# Side-chain chemistry at a nanobody interface with a TonB C-terminal domain-containing protein

The site examined on this TonB C-terminal domain-containing protein posed a mixed chemical problem. Its strands and helical face exposed aliphatic and aromatic side chains among polar and charged groups, so a binder had to cover nonpolar surface without depriving those groups of hydrogen-bond partners.

Target sequence: MPADEEKMGLTKREMIMVAETHRGNYTVWIKATENGFWKVEIHLDGQGRVYDIETTRRVTKGWRNLSDAILFAQENCKYFKSIFIEIGEWVLTTRE

Starting nanobody sequence: EVQLVESGGGLVQAGGSLRLFCAASGFTVSESIVAWLRQAPGKRREWVALIAPSGLLIYAKSVKDRFTISRDNAKNTVSLQMNSLKPEDTAIYFCAKLYSILNLEGASWGQGTQVTVSS

Structure prediction before any mutation:
Amino acid sequence: MPADEEKMGLTKREMIMVAETHRGNYTVWIKATENGFWKVEIHLDGQGRVYDIETTRRVTKGWRNLSDAILFAQENCKYFKSIFIEIGEWVLTTRE
Amino acid sequence: EVQLVESGGGLVQAGGSLRLFCAASGFTVSESIVAWLRQAPGKRREWVALIAPSGLLIYAKSVKDRFTISRDNAKNTVSLQMNSLKPEDTAIYFCAKLYSILNLEGASWGQGTQVTVSS
Repeated sequence: MPADEEKMGLTKREMIMVAETHRGNYTVWIKATENGFWKVEIHLDGQGRVYDIETTRRVTKGWRNLSDAILFAQENCKYFKSIFIEIGEWVLTTRE
Repeated sequence: EVQLVESGGGLVQAGGSLRLFCAASGFTVSESIVAWLRQAPGKRREWVALIAPSGLLIYAKSVKDRFTISRDNAKNTVSLQMNSLKPEDTAIYFCAKLYSILNLEGASWGQGTQVTVSS
């Protein structure tokens, strides 16, 4: 419940390590931000942990194009359960 | 100039199937996100499905088990196979090319094709 719900930041390298540790037990969320870019989150099953992807300078990593965010997720999070895309009030998802 | 032309709409009974086609010109369908959206009378436009340049297929929850988006790069077309149709699927279906964030300003749209599902 409480302690595991806090968002934490991961660099790309840290994200790859987390994704590999939790193969098949996480989802990827790609969300539009109010600042006009997309961000990526990793949501671990059952624990409520949510990781934001950050640059090495510890700021949220953003993508200007949705397709680039999708490619990043697919290339670096190969064993995800699902990808969700949050567009305003809509949530879209992969099949399966 | 970017153009999208939808076709394949029609009248079908509930439980039936229909295949929509989107013919694109002025851009290569494999290099953009191409989406299907729909709008029923008196309702706002809603997302149905999209295909990313990588080939990733993404769907609204209400259709993910019944609809399949696909792309034919040789013909520069995107298709939507709609199975197990329900009256609630009745709408004008639009094909769209997306190049910026979620605000549909700047998206290129076709004229739409009517799908009517009778009970």

All structures and effects on binding were computed, and none was tested experimentally. Numbering is sequential along each chain and follows no antibody scheme.

In the starting model, the binder's CDR2 lay across target Ile70, Gln74, Ile85 and Leu92 to Arg95. CDR1 met target Leu66 and Ser67, CDR3 reached target Ala32 and Trp38, and framework Trp47 covered target Ile87, Trp90 and Leu92. Each step modified the current lead, the best design up to that point, and was compared with it.

## CDR3 beside target Trp38

In step 1, the variant carrying Leu98Pro and Leu102Gln was predicted to be a stronger binder than the starting design. Binder residue 98 made no persistent target contact in either form. Leu102 had rested against target Ala32 and Trp38, whereas Gln102 only grazed Ala32, Thr33 and Gly36. These contacts did not explain the gain, although proline may have restrained the loop. Both substitutions were carried forward.

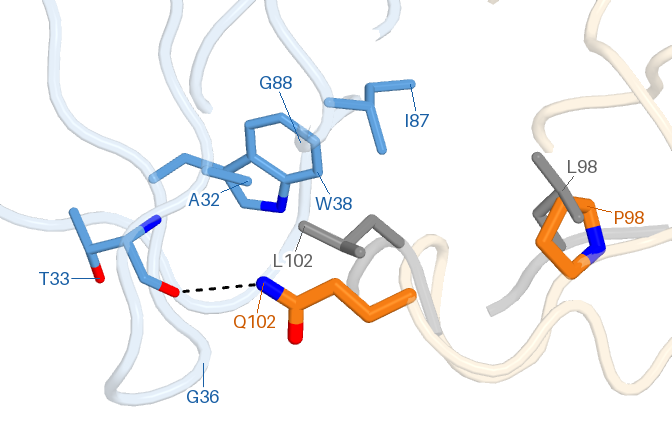
Leu102Gln and Leu98Pro near target Ala32, Thr33, Gly36 and Trp38, with old side chains gray, new ones orange and target residues blue. Dashes in these pictures mark polar contacts in a single prediction; a bond that most other predictions lack is treated as absent in the text.

## CDR2 and CDR1 along the strands and helix

Edited by Ile58Gln and Tyr59Phe in step 2, the current lead was expected to bind far less strongly. Binder Ile58 had packed against target Ile85, Leu92, Thr93 and Thr94, while the backbone of Tyr59 hydrogen-bonded to that of target Thr93. The variant could not be placed reliably. Burying a polar amide among nonpolar side chains was a plausible cause, though the substitutions were not separated.

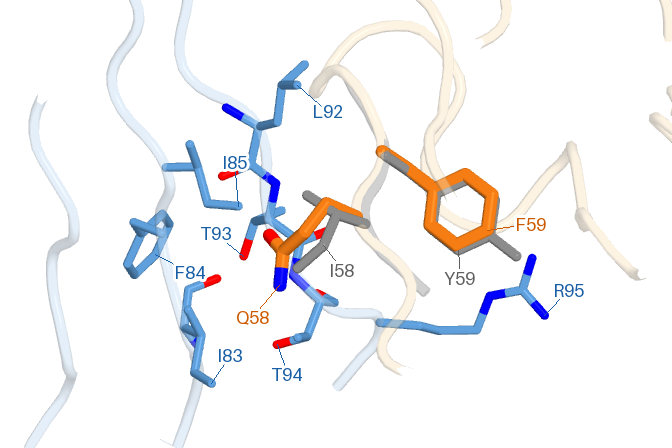
Ile58Gln and Tyr59Phe, laid onto the earlier pose beside target Ile85, Leu92 and Thr93.

Following Pro53Met and Tyr59Phe in step 3, the target was predicted to be bound worse than by the current lead. Met53 only brushed target Ser67, against which the proline had packed. Phe59 kept the backbone bond and added packing on target Arg95, but binder Leu56 lost its contact with target Ile70, and binder Thr68 its hydrogen bond to Arg95. This suggested a shift of CDR2, attributable to either substitution.

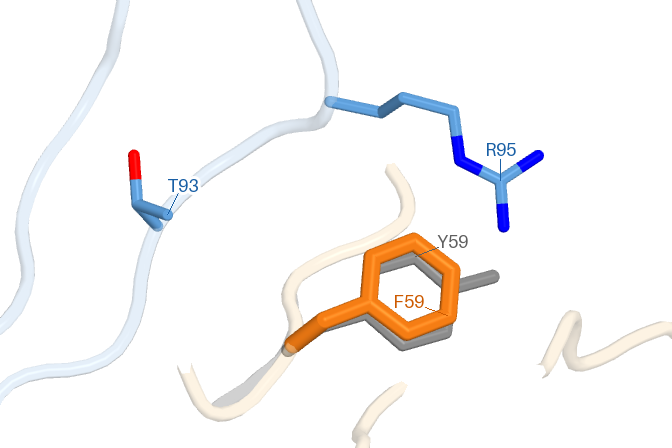
Tyr59Phe beside target Thr93 and Arg95.

The Ile33Arg and Ser54Met variant of step 4 was modelled as a much weaker binder. Binder Ile33 had lain against target Leu66 and Ser67, and Ser54 had hydrogen-bonded to target Gln74. No dependable complex emerged, perhaps because a charge was placed against leucine, or because methionine could not replace the serine hydroxyl.

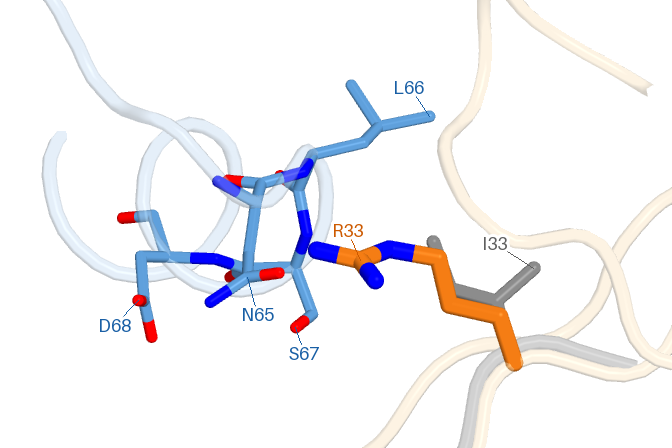
Ile33Arg, superimposed on the earlier pose near target Leu66 and Ser67.

## The margins of the interface

In step 5, the computed effect of Thr28Ala and Ser100Lys on binding was positive. Neither binder position, in CDR1 and CDR3 respectively, held a steady target contact before or after, so direct contacts offered no explanation. Loop conformation or longer-range electrostatics may have contributed. Both substitutions joined the current lead.

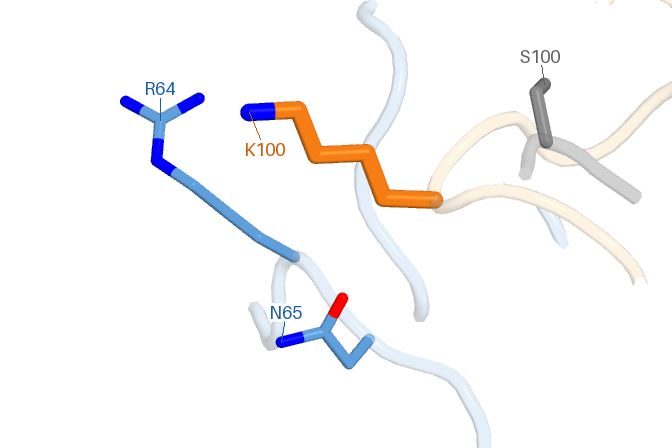
Ser100Lys with target Arg64 and Asn65.

As a variant of this new lead, Pro53Leu with Leu57Val (step 6) was a far weaker binder in the prediction. Leu53 retained little of the proline's packing on target Ser67. Binder Leu57 had only skimmed target Thr93, Thr94 and Arg95, and valine no longer reached Arg95. As in step 3, removing proline may have loosened the CDR2 turn, but it was never replaced alone.

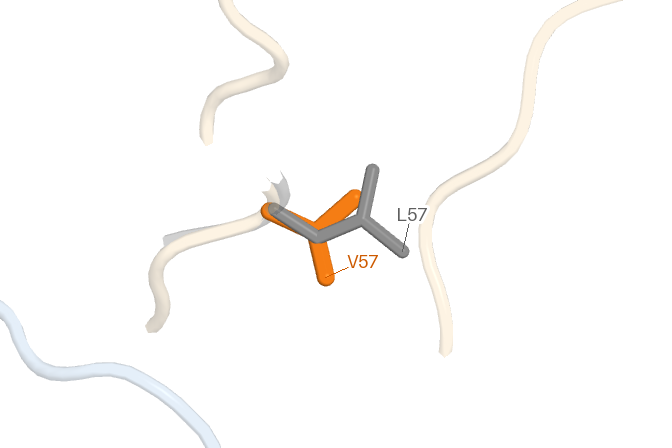
Leu57Val, with no target residue close enough to be drawn.

## Hydrogen-bonding positions in CDR3 and CDR2

With Pro98Leu and Gln102Phe in step 7, the nanobody was expected to bind much less strongly. In the current lead, Gln102 by now packed against target Ala32 and Trp38 and hydrogen-bonded to the backbone of Gly36, while binder Pro98 still had no lasting contact. The variant, which lacked both the amide and the proline's backbone constraint, found no credible binding orientation.

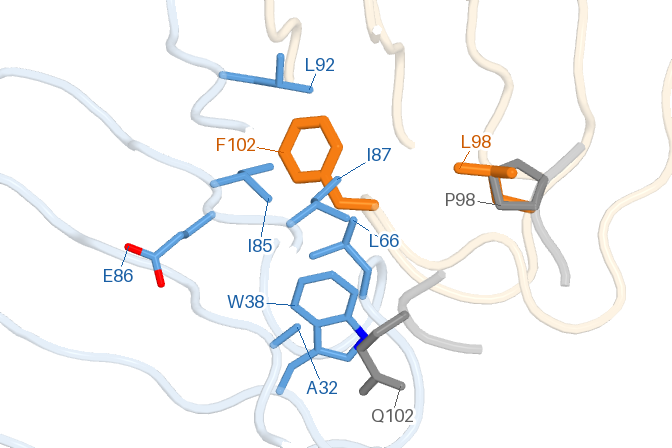
Gln102Phe and Pro98Leu, laid onto the earlier pose with target Ala32, Trp38 and Ile87.

After Ser54Gln in step 8, the target was predicted to be bound less well. The binder's serine had hydrogen-bonded to target Gln74, whereas glutamine bonded to the backbone of target Ser67 and lay against Leu71. The longer side chain apparently overshot the original partner, and its new contacts did not compensate.

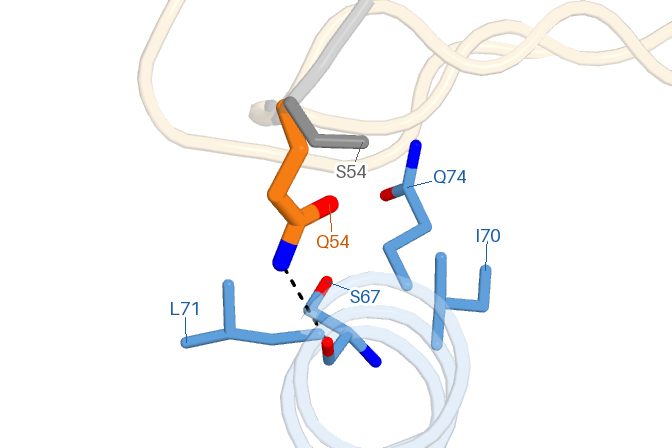
Ser54Gln among target Ser67, Ile70, Leu71 and Gln74.

The Tyr59Lys variant of step 9 was computed to be a far weaker binder than the current lead. Binder Tyr59 had paired with the backbone of target Thr93 and leaned on Arg95, but the variant had no reliable placement. Because lysine can form the same backbone bond, the likely causes were loss of the ring and a positive charge near the target's arginine.

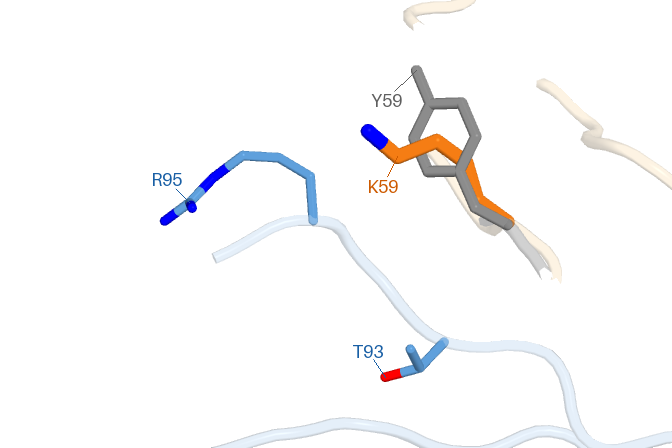
Tyr59Lys with target Thr93 and Arg95.

In step 10, the modelled effect of Gln102Phe alone was negative. The glutamine's packing on target Ala32 and Trp38 and its bond to Gly36 disappeared, and phenylalanine formed no stable contact in exchange. The loss was smaller than in step 7, which differed only by Pro98Leu, suggesting that binder Pro98 helped indirectly, at least alongside Phe102.

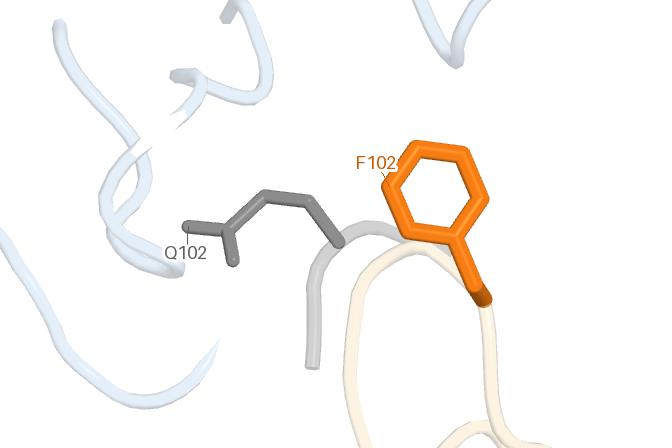
Gln102Phe, with the old binder laid onto the new pose and no target residue near enough to be drawn.

The step 11 variant, bearing Leu57Lys and Gln102Arg, was predicted to be a much weaker binder. Arg102 exchanged the glutamine's contacts for a hydrogen bond to the backbone of target Thr33. Lys57 just touched target Thr94, losing the leucine's slight contact with Thr93 and Arg95. Either the uncovering of target Trp38 or the added positive charge could have been responsible.

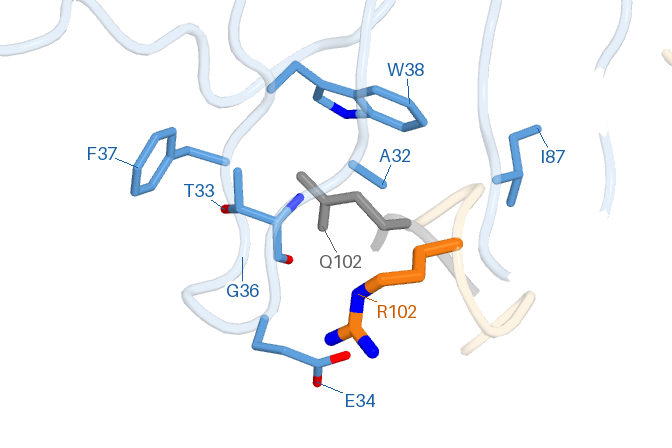
Gln102Arg beside target Ala32, Thr33, Gly36 and Trp38.

## The nonpolar patch and adjoining strand

Edited by Leu50Ile and Leu56Asn in step 12, the current lead was expected to bind far less strongly. Binder Leu50 had made only glancing contact with target Leu92, but Leu56 had covered target Ile70, Gln74 and Thr94. The variant yielded no trustworthy complex. A shorter, polar asparagine would cover Ile70 poorly, although the altered branching at position 50 may also have mattered.

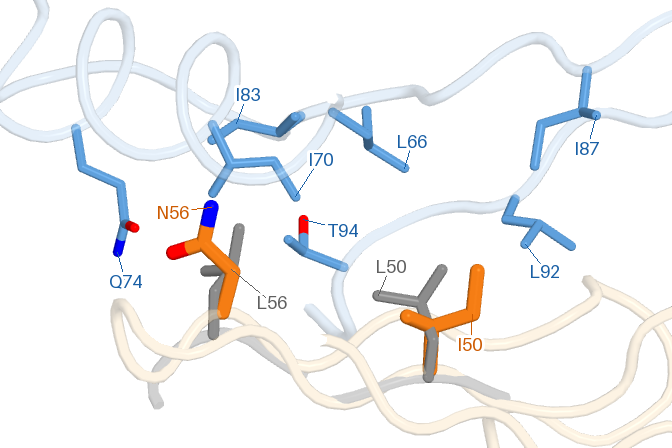
Leu56Asn and Leu50Ile, superimposed on the earlier pose near target Ile70, Gln74 and Leu92.

Following Ile58Val in step 13, the target was predicted to be bound better than by the current lead. Valine, one carbon smaller, preserved the packing on target Ile85, Leu92, Thr93 and Thr94. In addition, binder Leu50 now packed against target Leu92, and binder Leu56 reached target Ile83. The smaller side chain probably let its neighbours settle closer while keeping the patch nonpolar. The substitution was carried forward.

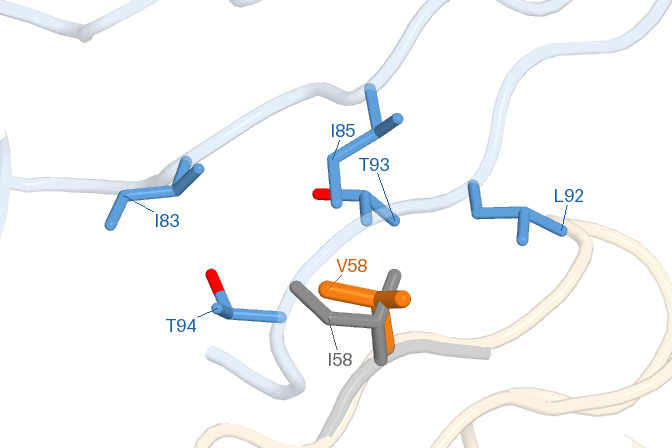
Ile58Val against target Ile83, Ile85, Leu92, Thr93 and Thr94.

The Tyr59His variant of step 14 was about equal to the current lead in modelled binding. Histidine kept the backbone bond to target Thr93 and packed against Arg95. Binder Gln102 regained a bond to target Gly36 that the lead now lacked, while binder Phe67 lost its backbone bond to Arg95. A smaller aromatic ring thus seemed sufficient, but the lead retained tyrosine.

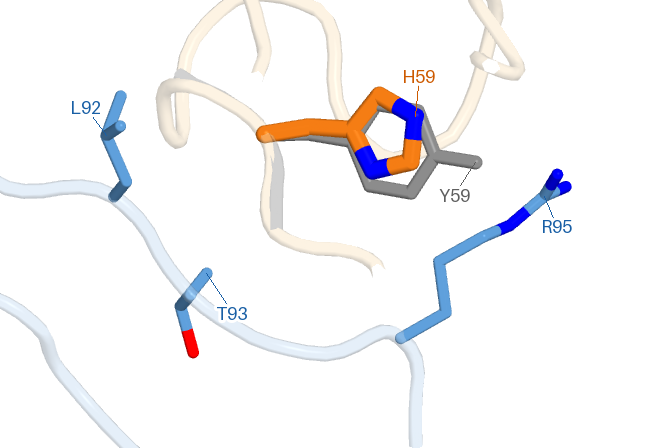
Tyr59His near target Leu92, Thr93 and Arg95.

In step 15, the predicted effect of Tyr59Arg was strongly negative. Whereas binder Tyr59 had paired with the backbone of target Thr93, the variant could not be positioned with confidence. Together with the lysine and histidine results, this suggested that a long, cationic side chain was ill suited to the neighbourhood of target Arg95.

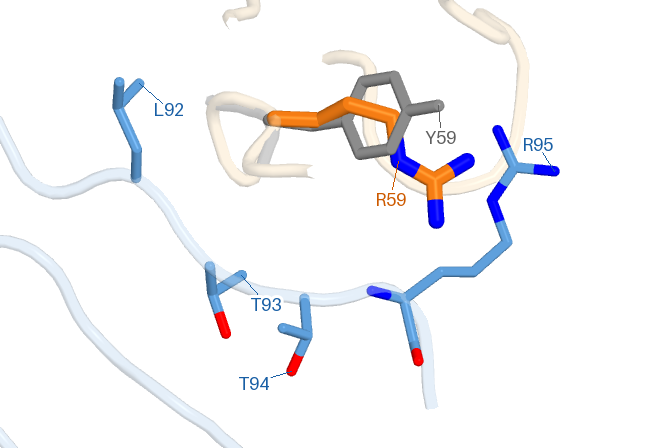
Tyr59Arg, laid onto the earlier pose beside target Thr93 and Arg95.

As a variant of the current lead, Val58Tyr with Gln102Leu (step 16) was computed to be a far weaker binder. Val58 had fitted against target Ile85 and Leu92 to Thr94, and Gln102 against target Ala32 and Trp38, but no convincing arrangement remained. Since leucine had been accommodated at position 102 in the starting design, crowding by tyrosine was the likelier, though unproven, cause.

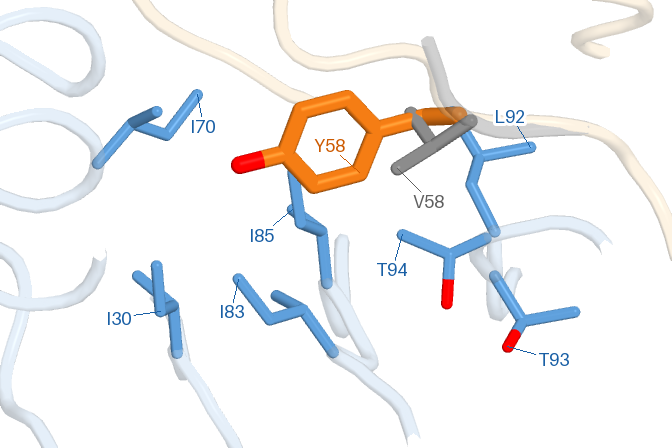
Val58Tyr, superimposed on the earlier pose among target Ile83, Ile85 and Leu92.

With Leu56Met and Ile101Leu in step 17, the nanobody was expected to bind less strongly. Met56 kept the leucine's contacts with target Ile70, Gln74, Ile83 and Thr94. Leu101 still met target Trp38 and Leu66 but lost the isoleucine's contact with Ile87. That loss, or the cost of ordering a flexible methionine, could account for the result.

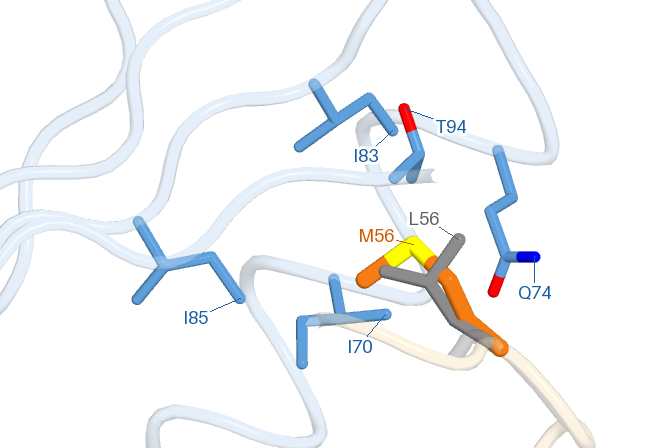
Leu56Met against target Ile70, Gln74, Ile83 and Thr94.

## The interface as a whole

The best design was that of step 13, which carried Thr28Ala, Ile58Val, Leu98Pro, Ser100Lys and Leu102Gln. It was predicted to bind far better than the starting nanobody, through a confidently modelled interface.

Final sequence: EVQLVESGGGLVQAGGSLRLFCAASGFAVSESIVAWLRQAPGKRREWVALIAPSGLLVYAKSVKDRFTISRDNAKNTVSLQMNSLKPEDTAIYFCAKPYKIQNLEGASWGQGTQVTVSS

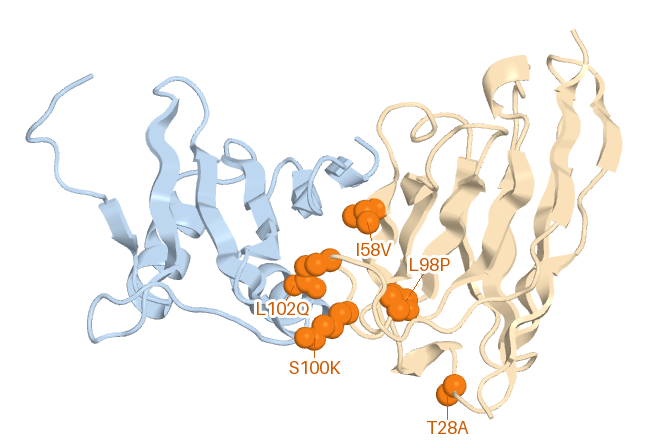
The final complex, with the target pale blue, the binder pale orange and side chains that differ from the start as orange spheres.

The predictions favored a closely fitted, nonpolar CDR2 surface, with binder Val58 and Leu56 over target Ile70, Ile83, Ile85 and Leu92, supported by Trp47, Leu50 and Ala52. Around it, they favored a short hydrogen-bonding serine at binder position 54, facing target Gln74, and tyrosine or histidine at 59, where the backbone paired with target Thr93. Framework Lys64, Phe67 and Thr68 held target Arg95. In CDR3, the preferred design placed Ile101 and Gln102 against target Trp38, with Pro98 probably shaping the loop.

Predicted binding suffered from positive charge at binder position 59, glutamine at 54 and phenylalanine at 102. On the weaker evidence of paired substitutions, the predictions also argued against polar or bulky residues at 58, a polar residue at 56, and replacement of Ile33, Pro53 or Leu57.